# Substitutions in an antibody Fv directed at NAD kinase

The target was NAD kinase (nadK) from Syntrophomonas wolfei subsp. wolfei: MKIILVNNRFKENTEKKAQEIAGQLSALNVEVIIDNGLDEPYAGTVDFIMVLGGDGTMLRAARRYGQRAIPVLGVNMGTVGFLSNIEINELAEYLPLILREEYSLEARMMLEVAVFQQQSLLTRVFCLNELLLRSNSPRMLSFALEISGQKLEPYRGDGLIVSTTTGSTAYSLSAGGPIADPQLDAFIVTPVASHIINKRPLVVSPEREISLHLLEEREAIIGIDGQIKMDFGAENRVLIKRAPHPLLMVNLKAKPFFTSIDRSLQRQ

The starting binder was an antibody Fv, a pair of heavy-chain and light-chain variable domains: VH: QVQLVESGGGVVQPGRSLRLSCTASGFTFSSYGVHWVRQAPGKGLEWVAAISYEGSNKYYAESVKGRFTISRDNSKNILFLQMDSLRLEDTAVYYCAKDRIYYYGSFYGMDVWGQGTLVTFSS VL: DIQMTQSPSSVSASVGDRVTITCRASQGIKSWLAWYQQKPGKAPKLLIYAASSLQSGVPSRFSGSGSGSDFTLTISSLQPEDFATYYCQQDNYFPLTFGGGTKVEHK

The predicted pose of the binder on its target:
Amino acid sequence: MKIILVNNRFKENTEKKAQEIAGQLSALNVEVIIDNGLDEPYAGTVDFIMVLGGDGTMLRAARRYGQRAIPVLGVNMGTVGFLSNIEINELAEYLPLILREEYSLEARMMLEVAVFQQQSLLTRVFCLNELLLRSNSPRMLSFALEISGQKLEPYRGDGLIVSTTTGSTAYSLSAGGPIADPQLDAFIVTPVASHIINKRPLVVSPEREISLHLLEEREAIIGIDGQIKMDFGAENRVLIKRAPHPLLMVNLKAKPFFTSIDRSLQRQ
Amino acid sequence: QVQLVESGGGVVQPGRSLRLSCTASGFTFSSYGVHWVRQAPGKGLEWVAAISYEGSNKYYAESVKGRFTISRDNSKNILFLQMDSLRLEDTAVYYCAKDRIYYYGSFYGMDVWGQGTLVTFSS
Amino acid sequence: DIQMTQSPSSVSASVGDRVTITCRASQGIKSWLAWYQQKPGKAPKLLIYAASSLQSGVPSRFSGSGSGSDFTLTISSLQPEDFATYYCQQDNYFPLTFGGGTKVEHK
Repeated sequence: MKIILVNNRFKENTEKKAQEIAGQLSALNVEVIIDNGLDEPYAGTVDFIMVLGGDGTMLRAARRYGQRAIPVLGVNMGTVGFLSNIEINELAEYLPLILREEYSLEARMMLEVAVFQQQSLLTRVFCLNELLLRSNSPRMLSFALEISGQKLEPYRGDGLIVSTTTGSTAYSLSAGGPIADPQLDAFIVTPVASHIINKRPLVVSPEREISLHLLEEREAIIGIDGQIKMDFGAENRVLIKRAPHPLLMVNLKAKPFFTSIDRSLQRQ
Repeated sequence: QVQLVESGGGVVQPGRSLRLSCTASGFTFSSYGVHWVRQAPGKGLEWVAAISYEGSNKYYAESVKGRFTISRDNSKNILFLQMDSLRLEDTAVYYCAKDRIYYYGSFYGMDVWGQGTLVTFSS
Repeated sequence: DIQMTQSPSSVSASVGDRVTITCRASQGIKSWLAWYQQKPGKAPKLLIYAASSLQSGVPSRFSGSGSGSDFTLTISSLQPEDFATYYCQQDNYFPLTFGGGTKVEHK
């Protein structure tokens, strides 16, 4: 059995704990690959991914490994978030179930984001929470949103968020979007400081394609999961689709989404 | 110096055919949608046809559908309008025009126009 | 086809005047409307796109407003070079359609 152990190299307690857990797993004849974010994602075959940390570390693991259909377990090491399933002090209790593959999986939709310069693909990334288009200057943006080839009213404002239902409790919520059940597949399209009176958040079928491009020259940024940013100008467009594979989240311990909403939002 | 130059206009007899050309320079022609727009003497502008950046999507005004064919050669930076079954009401100056932004599935205004080429008829 | 109705068909004005031209679509076109200027013997020139966005290089005395079906082009203080014919055009639906034009001429 081969496991990837994902941690955040900038948090000292997670690095020490990751080494400790790797040692425990090695003693059980489990091969462990540590991904602390320094190196390229491990490309070889693995059976399981264990994420040590909060929602931010899970987001990085999802971007790196989410399209590979590998079970991913979130192990909380402090502040309870939306994406962890068990606590670090419970790992020893659940480890036998992990090794025997006695757990269920919850599918979480991801976005596939393709950024173009003119007609050439620049990059393709996958994300769990959201894409943000925003102004990188005091001036507002003027941009076009197309949904499956149909032009909506021109957008004028600070930007736009396209999120998954998992991302509905992240930046989309702060911008006025709804909280959505993460078991639903949908896009949530949330304007950021729109100057157009009737621009409301949209909930859109995951079968649609969403395209964004600027209508005039402005300094803009594309943000991915709040962790990656790219310059975005008048020569660029972004195309957003449902990713081919959902993130497969391991469920060992019942963690009802709706009963935890207030507690998780307060701790963020 | 973004530029479009039309050619191929002239005097023809009704029912005959004519092919207009538009040569593009100073921009990446293959990234943009392009249009034909005509103007009869003393009259207003009439949109005629448009074509996607790769040439696969073609759109026509009802008045020319079935008679006119828009096409492009991206290797030579040329837009074409094949005009068949010409009628007296097709008398106009024909302009080519570039869409203002990269083609993403729609059109957003025509920011650069050619000088036009005149199509007219002899009796 | 979307019919675009411009009014007035012509206006006589003096340098310094405020000139207002209207354009009505036969059905809603959101804010997908452009304005063009054309002088005799010349190709049209794009002034305004997306109802109210000023094309690069166009003087700020030109402005556009409106959405849905009713749109306005305004020249705040007419200059000698602004005597021309003005066309609106919708680009929300195929076929793309122009208005009939408004001639702004010297009083």

Residues are numbered sequentially along each chain, not by an antibody convention. Every structure and every effect on binding described here was computed, and none was measured.

The site lay across several strands of the target and their adjoining loops. Target Lys151 was a focal point: it formed a salt bridge with light-chain Asp91 and lay against the rings of light-chain Trp32 and heavy-chain Tyr108. The heavy-chain CDR-H3 loop ran past target Glu146 and His213, while CDR-H1 reached target Gln119. On the light-chain side, CDR-L1 met target Glu153 and Pro154, CDR-L2 hydrogen-bonded to target Arg156, and Tyr49 rested on target Leu215. This design was the current lead at the outset.

## 1. Heavy-chain Gly105 and Ser106

If heavy-chain glycine 105 was changed to lysine and serine 106 to alanine, predicted binding stayed about flat. Gly105 had made no lasting contact, whereas Lys105 formed a salt bridge with target Glu209. Ala106 stayed against target Lys151, as the serine had, and both new residues hydrogen-bonded through their backbones to target Glu146.

A surface salt bridge can return little once both charges have shed water, which may be why the added contacts brought no clear gain. Neither substitution was kept.

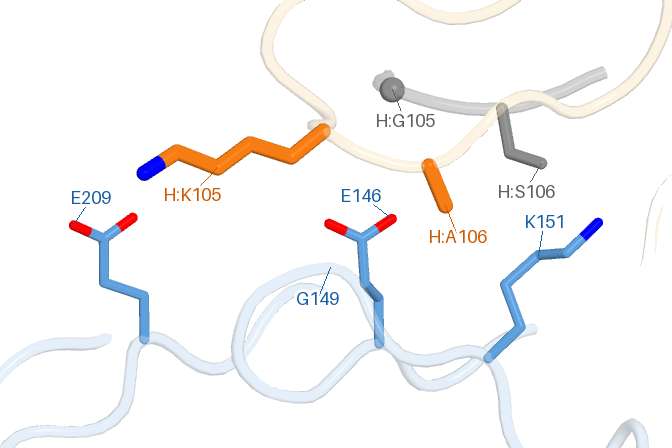
Heavy-chain glycine 105 to lysine and serine 106 to alanine, with old side chains gray, new ones orange, and target Glu146, Gly149, Lys151 and Glu209 blue. Only one of the repeated predictions is pictured each time, with dashes for its possible hydrogen bonds; some don't hold up in repeat predictions, and the text doesn't count them.

## 2. Heavy-chain Tyr104

As far as modelled binding went, heavy-chain tyrosine 104 to lysine was neutral. The tyrosine had only grazed target Glu146, and the lysine did no more despite its complementary charge. The ring therefore seemed to contribute little that could not be spared. The starting design remained the current lead.

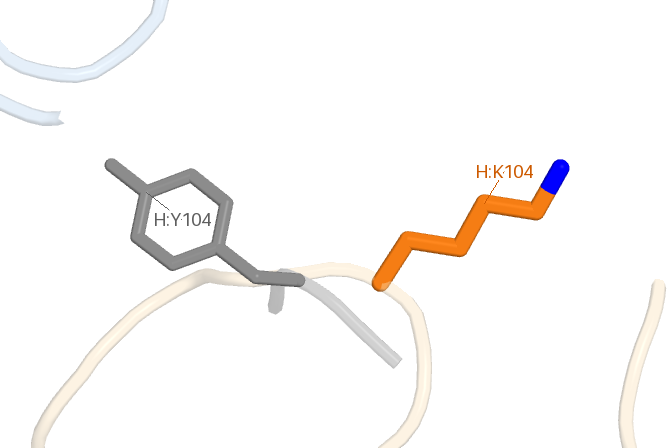
Heavy-chain tyrosine 104 to lysine, with the old binder laid onto the new pose and no target residue near enough to draw.

## 3. Heavy-chain Tyr104 and Gly105, light-chain Phe94

Under heavy-chain tyrosine 104 to aspartate, heavy-chain glycine 105 to lysine and light-chain phenylalanine 94 to arginine, predicted binding was preserved. Asp104 gained a salt bridge with target Arg237 but also sat near the like charge of target Glu146, so attraction and repulsion may have cancelled. Lys105 again paired with target Glu209. Arg94 brushed target Gly149, where the phenylalanine had lacked a regular partner. Nothing was carried forward.

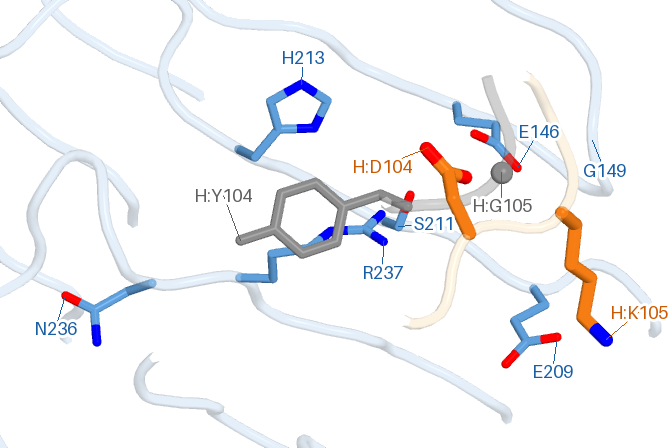
Heavy-chain tyrosine 104 to aspartate and glycine 105 to lysine, with target residues including Glu146, Glu209 and Arg237.

## 4. Light-chain Ser53

Computed binding by the light-chain serine 53 to histidine mutant trailed that of the current lead. The serine had hydrogen-bonded to target Arg156, and the histidine bonded to target Ser142 instead. Nearby, light-chain Ala50 lost its backbone bond to target Arg156, and light-chain Tyr49 no longer rested on target Leu215.

The larger ring may have unsettled its neighbours at a cost that new CDR-H3 contacts did not repay. The mutant was set aside.

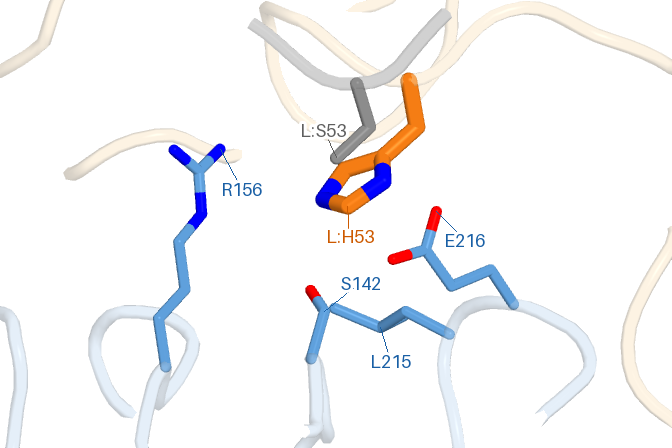
Light-chain serine 53 to histidine among target Ser142, Arg156, Leu215 and Glu216.

## 5. Heavy-chain Tyr104 and Ser106, light-chain Ser53

The mutant combining heavy-chain tyrosine 104 to serine, heavy-chain serine 106 to alanine and light-chain serine 53 to histidine was predicted to engage the target far more strongly than the current lead did. The short hydroxyl side chain of Ser104 hydrogen-bonded to target Glu146, which the tyrosine had merely skimmed. Ala106 retained the contact with target Lys151. His53 gave up the serine's bond to target Arg156, but now bonded to both target Ser142 and Glu216 and lay against Leu215 and Glu216. Elsewhere, heavy-chain Tyr32 engaged target Gln119, and heavy-chain Ile101 reached target Arg237.

No single substitution could claim the gain. His53 alone had been unfavorable, Ala106 had appeared in a neutral pair, and Ser104 had not been tested alone. Perhaps a slimmer CDR-H3 let the Fv settle so that the histidine fitted. All three were kept in what became the current lead.

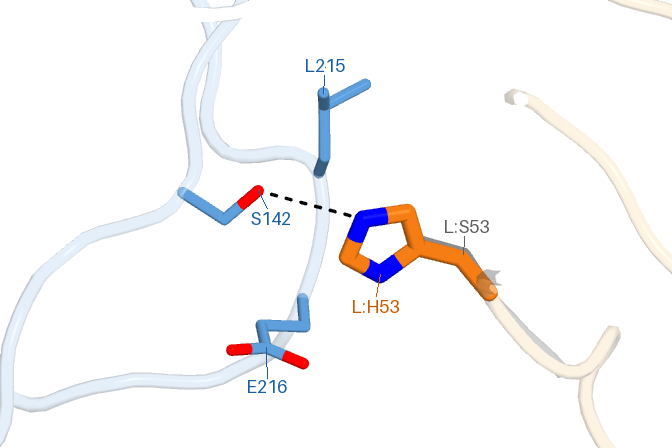
Light-chain serine 53 to histidine beside target Ser142, Leu215 and Glu216, with the old binder laid onto the new pose.

## 6. Heavy-chain Gly33, Lys58 and Gly105, light-chain His53 and Phe94

The heavy-chain substitutions were glycine 33 to asparagine, lysine 58 to threonine and glycine 105 to histidine, and the light-chain ones were histidine 53 to phenylalanine and phenylalanine 94 to arginine. Following these, the target was expected to be bound worse than by the current lead.

Gly105, which in the current lead made a backbone hydrogen bond to target Glu146, gave way to a histidine with only glancing contacts. Phe53 covered the same patch as His53 but, lacking ring nitrogens, could not hydrogen-bond to target Ser142 or Glu216. Arg94 hardly reached target Gly149, and heavy-chain positions 33 and 58 had no stable contact before or after. The lost bonds were a plausible cause, though the substitutions could not be separated. None was kept.

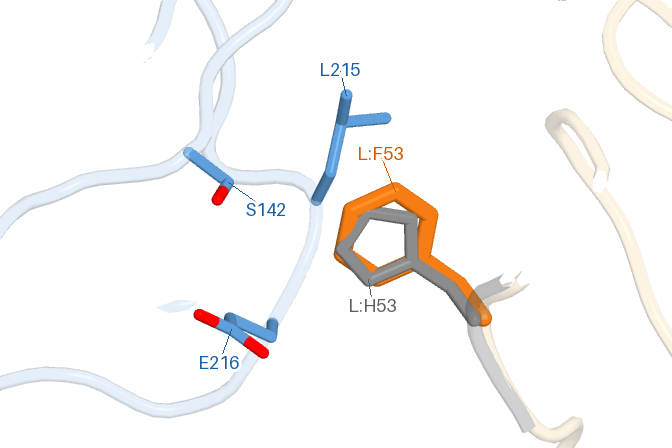
Light-chain histidine 53 to phenylalanine with target Ser142, Leu215 and Glu216.

## 7. Heavy-chain Tyr32 and Gly105, light-chain Phe94

If heavy-chain tyrosine 32 to phenylalanine, heavy-chain glycine 105 to lysine and light-chain phenylalanine 94 to arginine were applied, predicted binding went up slightly. Phe32 stayed against target Gln119, although the hydrogen bond went with the hydroxyl. Lys105 kept the backbone bond to target Glu146 and added the salt bridge to target Glu209. Arg94 now bonded to the backbone of target Gly149, while light-chain His53 lost its bond to target Glu216.

Lys105 and Arg94 had both been in the neutral third mutant, so any benefit from them probably depended on their surroundings. All three substitutions entered the current lead.

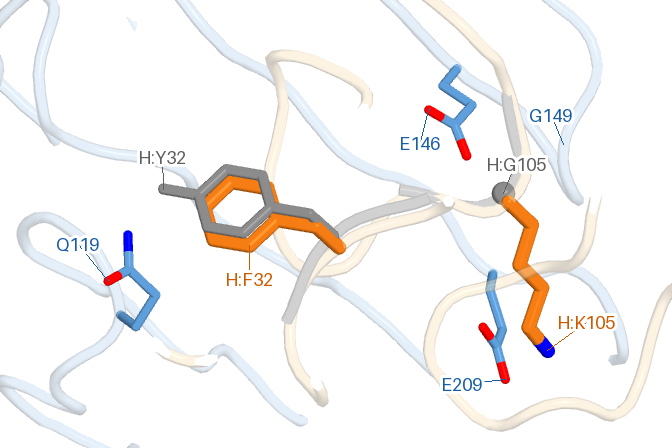
Heavy-chain glycine 105 to lysine and tyrosine 32 to phenylalanine, with target Gln119, Glu146, Gly149 and Glu209.

## 8. Heavy-chain Phe32 and Tyr53

For modelled binding, heavy-chain phenylalanine 32 to tyrosine with heavy-chain tyrosine 53 to serine was slightly detrimental. Tyr32 regained its hydrogen bond to target Gln119, and neither residue at position 53 touched the target consistently. The contacts did not explain the decline, and the current lead stood.

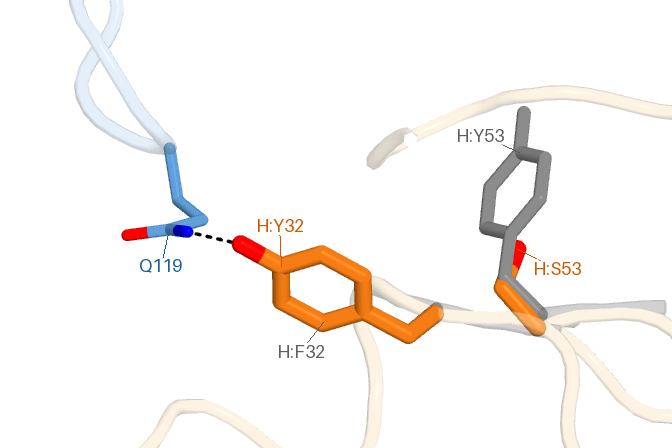
Heavy-chain phenylalanine 32 to tyrosine and tyrosine 53 to serine, with target Gln119.

## 9. Heavy-chain Phe32, light-chain Gln55

Under heavy-chain phenylalanine 32 to tyrosine and light-chain glutamine 55 to histidine, computed binding was essentially preserved. Tyr32 again bonded to target Gln119, which heavy-chain Thr28 also touched, while light-chain position 55 remained without a partner. The tyrosine hydroxyl thus seemed to offer little over the bare ring. The pair was not adopted.

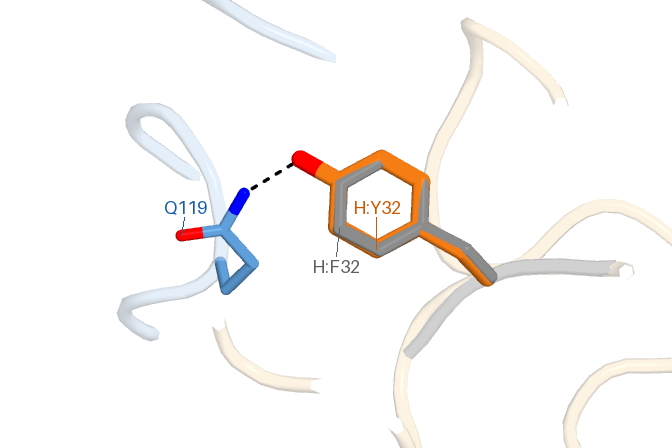
Heavy-chain phenylalanine 32 to tyrosine beside target Gln119.

## 10. Light-chain Ser52 and His53

Predicted binding by the mutant with light-chain serine 52 to lysine and histidine 53 to phenylalanine resembled that of the current lead. Ser52 no longer had a regular contact, and the lysine put a positive charge near target Arg156. Phe53 lost the hydrogen bond to target Ser142 but still lay against that residue, Leu215 and Glu216.

A ring covering this patch was apparently enough in this background, which cautioned against blaming Phe53 alone for the sixth mutant. The current lead was unchanged.

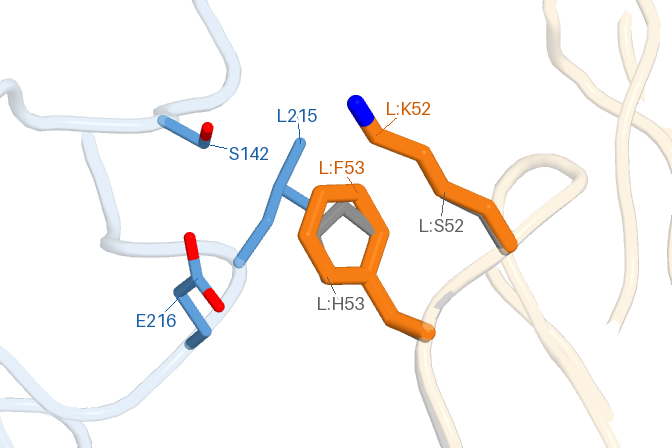
Light-chain serine 52 to lysine and histidine 53 to phenylalanine, with target Ser142, Leu215 and Glu216.

## 11. Heavy-chain Phe32 and Phe107

The mutant with heavy-chain phenylalanine 32 to tyrosine and phenylalanine 107 to histidine was modelled as engaging the target slightly less strongly than the current lead did. Tyr32 recovered its bond to target Gln119, and His107 kept the backbone bond to target Lys151. However, heavy-chain Lys105 lost its links to target Glu146 and Glu209, and heavy-chain Ala106 left target Gly149. Phe107 may have helped hold this stretch of CDR-H3 in place. Both phenylalanines were retained.

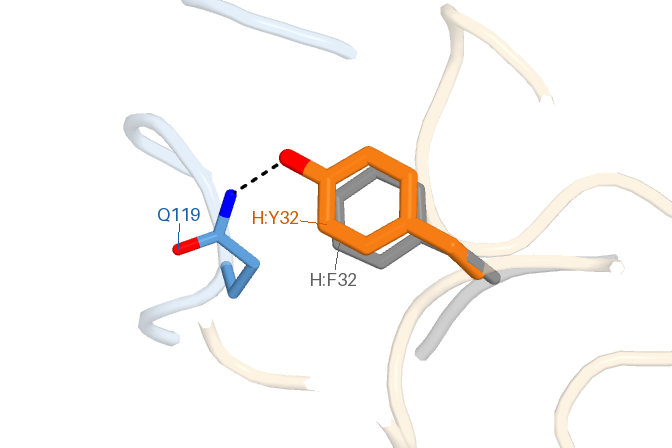
Heavy-chain phenylalanine 32 to tyrosine, shown with target Gln119.

## 12. Heavy-chain Phe32 and Asp99

Following heavy-chain phenylalanine 32 to tyrosine and aspartate 99 to glutamate, the prediction was that the target would probably be bound worse than by the current lead. Tyr32 bonded to target Gln119 as before. Neither acid at position 99 held a target contact, yet light-chain Arg94 lost its bond to target Gly149. The longer glutamate might have shifted neighbouring loops, though this was uncertain. Neither substitution was kept.

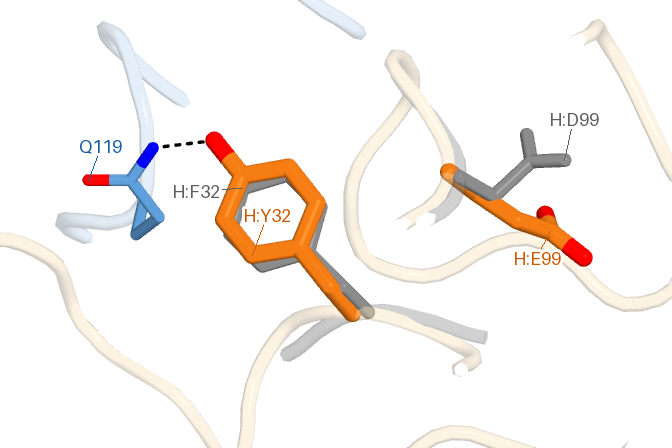
Heavy-chain phenylalanine 32 to tyrosine and aspartate 99 to glutamate, with target Gln119.

## 13. Heavy-chain Ser52 and Lys105

If heavy-chain serine 52 was changed to threonine and lysine 105 to histidine, computed binding rose slightly. His105 kept the backbone bond to target Glu146, which it had lacked in the sixth mutant, and gave up the salt bridge to target Glu209. Position 52 had no persistent contact as either residue.

The contacts did not account for the gain, but they suggested that the salt bridge was dispensable. Both substitutions joined the current lead.

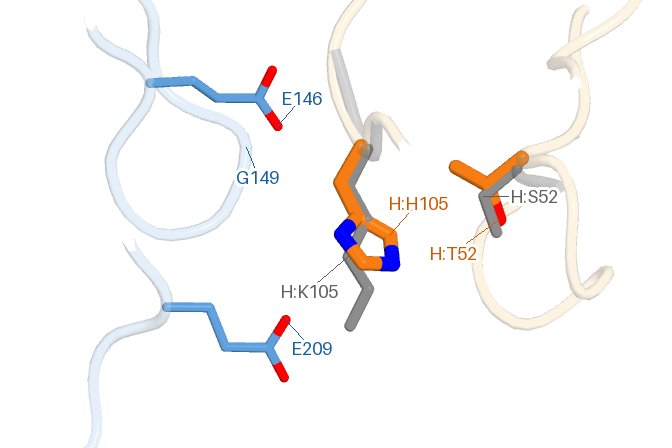
Heavy-chain lysine 105 to histidine and serine 52 to threonine, with target Glu146, Gly149 and Glu209.

## 14. Light-chain Trp32

As far as predicted binding went, light-chain tryptophan 32 to leucine was severely detrimental. The tryptophan had spread across target Ala144, Lys151, Pro154 and Leu215 and hydrogen-bonded to the backbone of target Leu152. The mutant could not be placed reliably on the target, so its contacts were unknown. Leucine has neither the broad face nor the hydrogen-bond donor of an indole, and the substitution probably removed an anchor. Trp32 stayed.

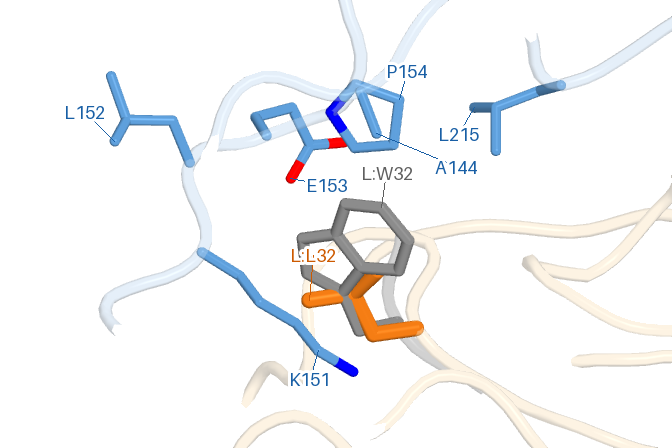
Light-chain tryptophan 32 to leucine among target Ala144, Lys151, Leu152, Glu153, Pro154 and Leu215.

## The resulting design and what the target wants

The best design overall was the thirteenth mutant: VH: QVQLVESGGGVVQPGRSLRLSCTASGFTFSSFGVHWVRQAPGKGLEWVAAITYEGSNKYYAESVKGRFTISRDNSKNILFLQMDSLRLEDTAVYYCAKDRIYYSHAFYGMDVWGQGTLVTFSS VL: DIQMTQSPSSVSASVGDRVTITCRASQGIKSWLAWYQQKPGKAPKLLIYAASHLQSGVPSRFSGSGSGSDFTLTISSLQPEDFATYYCQQDNYRPLTFGGGTKVEHK

It differed from the start by heavy-chain Phe32, Thr52, Ser104, His105 and Ala106, and light-chain His53 and Arg94. Its interface was modelled with confidence, and its predicted binding was far better than that of the starting design.

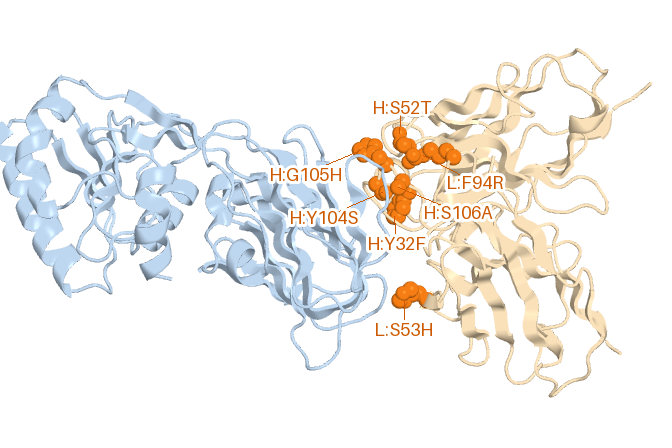
The final complex, with the target pale blue, the binder pale orange and the side chains that differ from the start as orange spheres.

The predictions favored keeping tryptophan at light-chain 32, within a cluster around target Lys151 that also included acidic light-chain Asp91 and aromatic heavy-chain Tyr108. Heavy-chain Tyr102 and Tyr103 covered a second patch around target Phe116, Gln119 and Arg237. Of these binder residues, only the tryptophan was tested by substitution.

The largest predicted gain came from combining small side chains in CDR-H3, a hydroxyl at heavy-chain 104 for target Glu146 and alanine at 106, with histidine at light-chain 53 over target Ser142, Leu215 and Glu216. Smaller gains accompanied phenylalanine at heavy-chain 32 against target Gln119 and arginine at light-chain 94 reaching target Gly149. At heavy-chain 105, every improved design had the backbone bond to target Glu146, whether or not the side chain formed a salt bridge.

The predictions argued against replacing light-chain Trp32 with leucine and against introducing light-chain His53 on its own. More tentatively, they favored leaving heavy-chain Tyr53, Asp99 and Phe107 alone. Extra salt bridges and hydrogen bonds were unreliable guides on this surface, where the predicted value of a side chain could depend on the substitutions around it.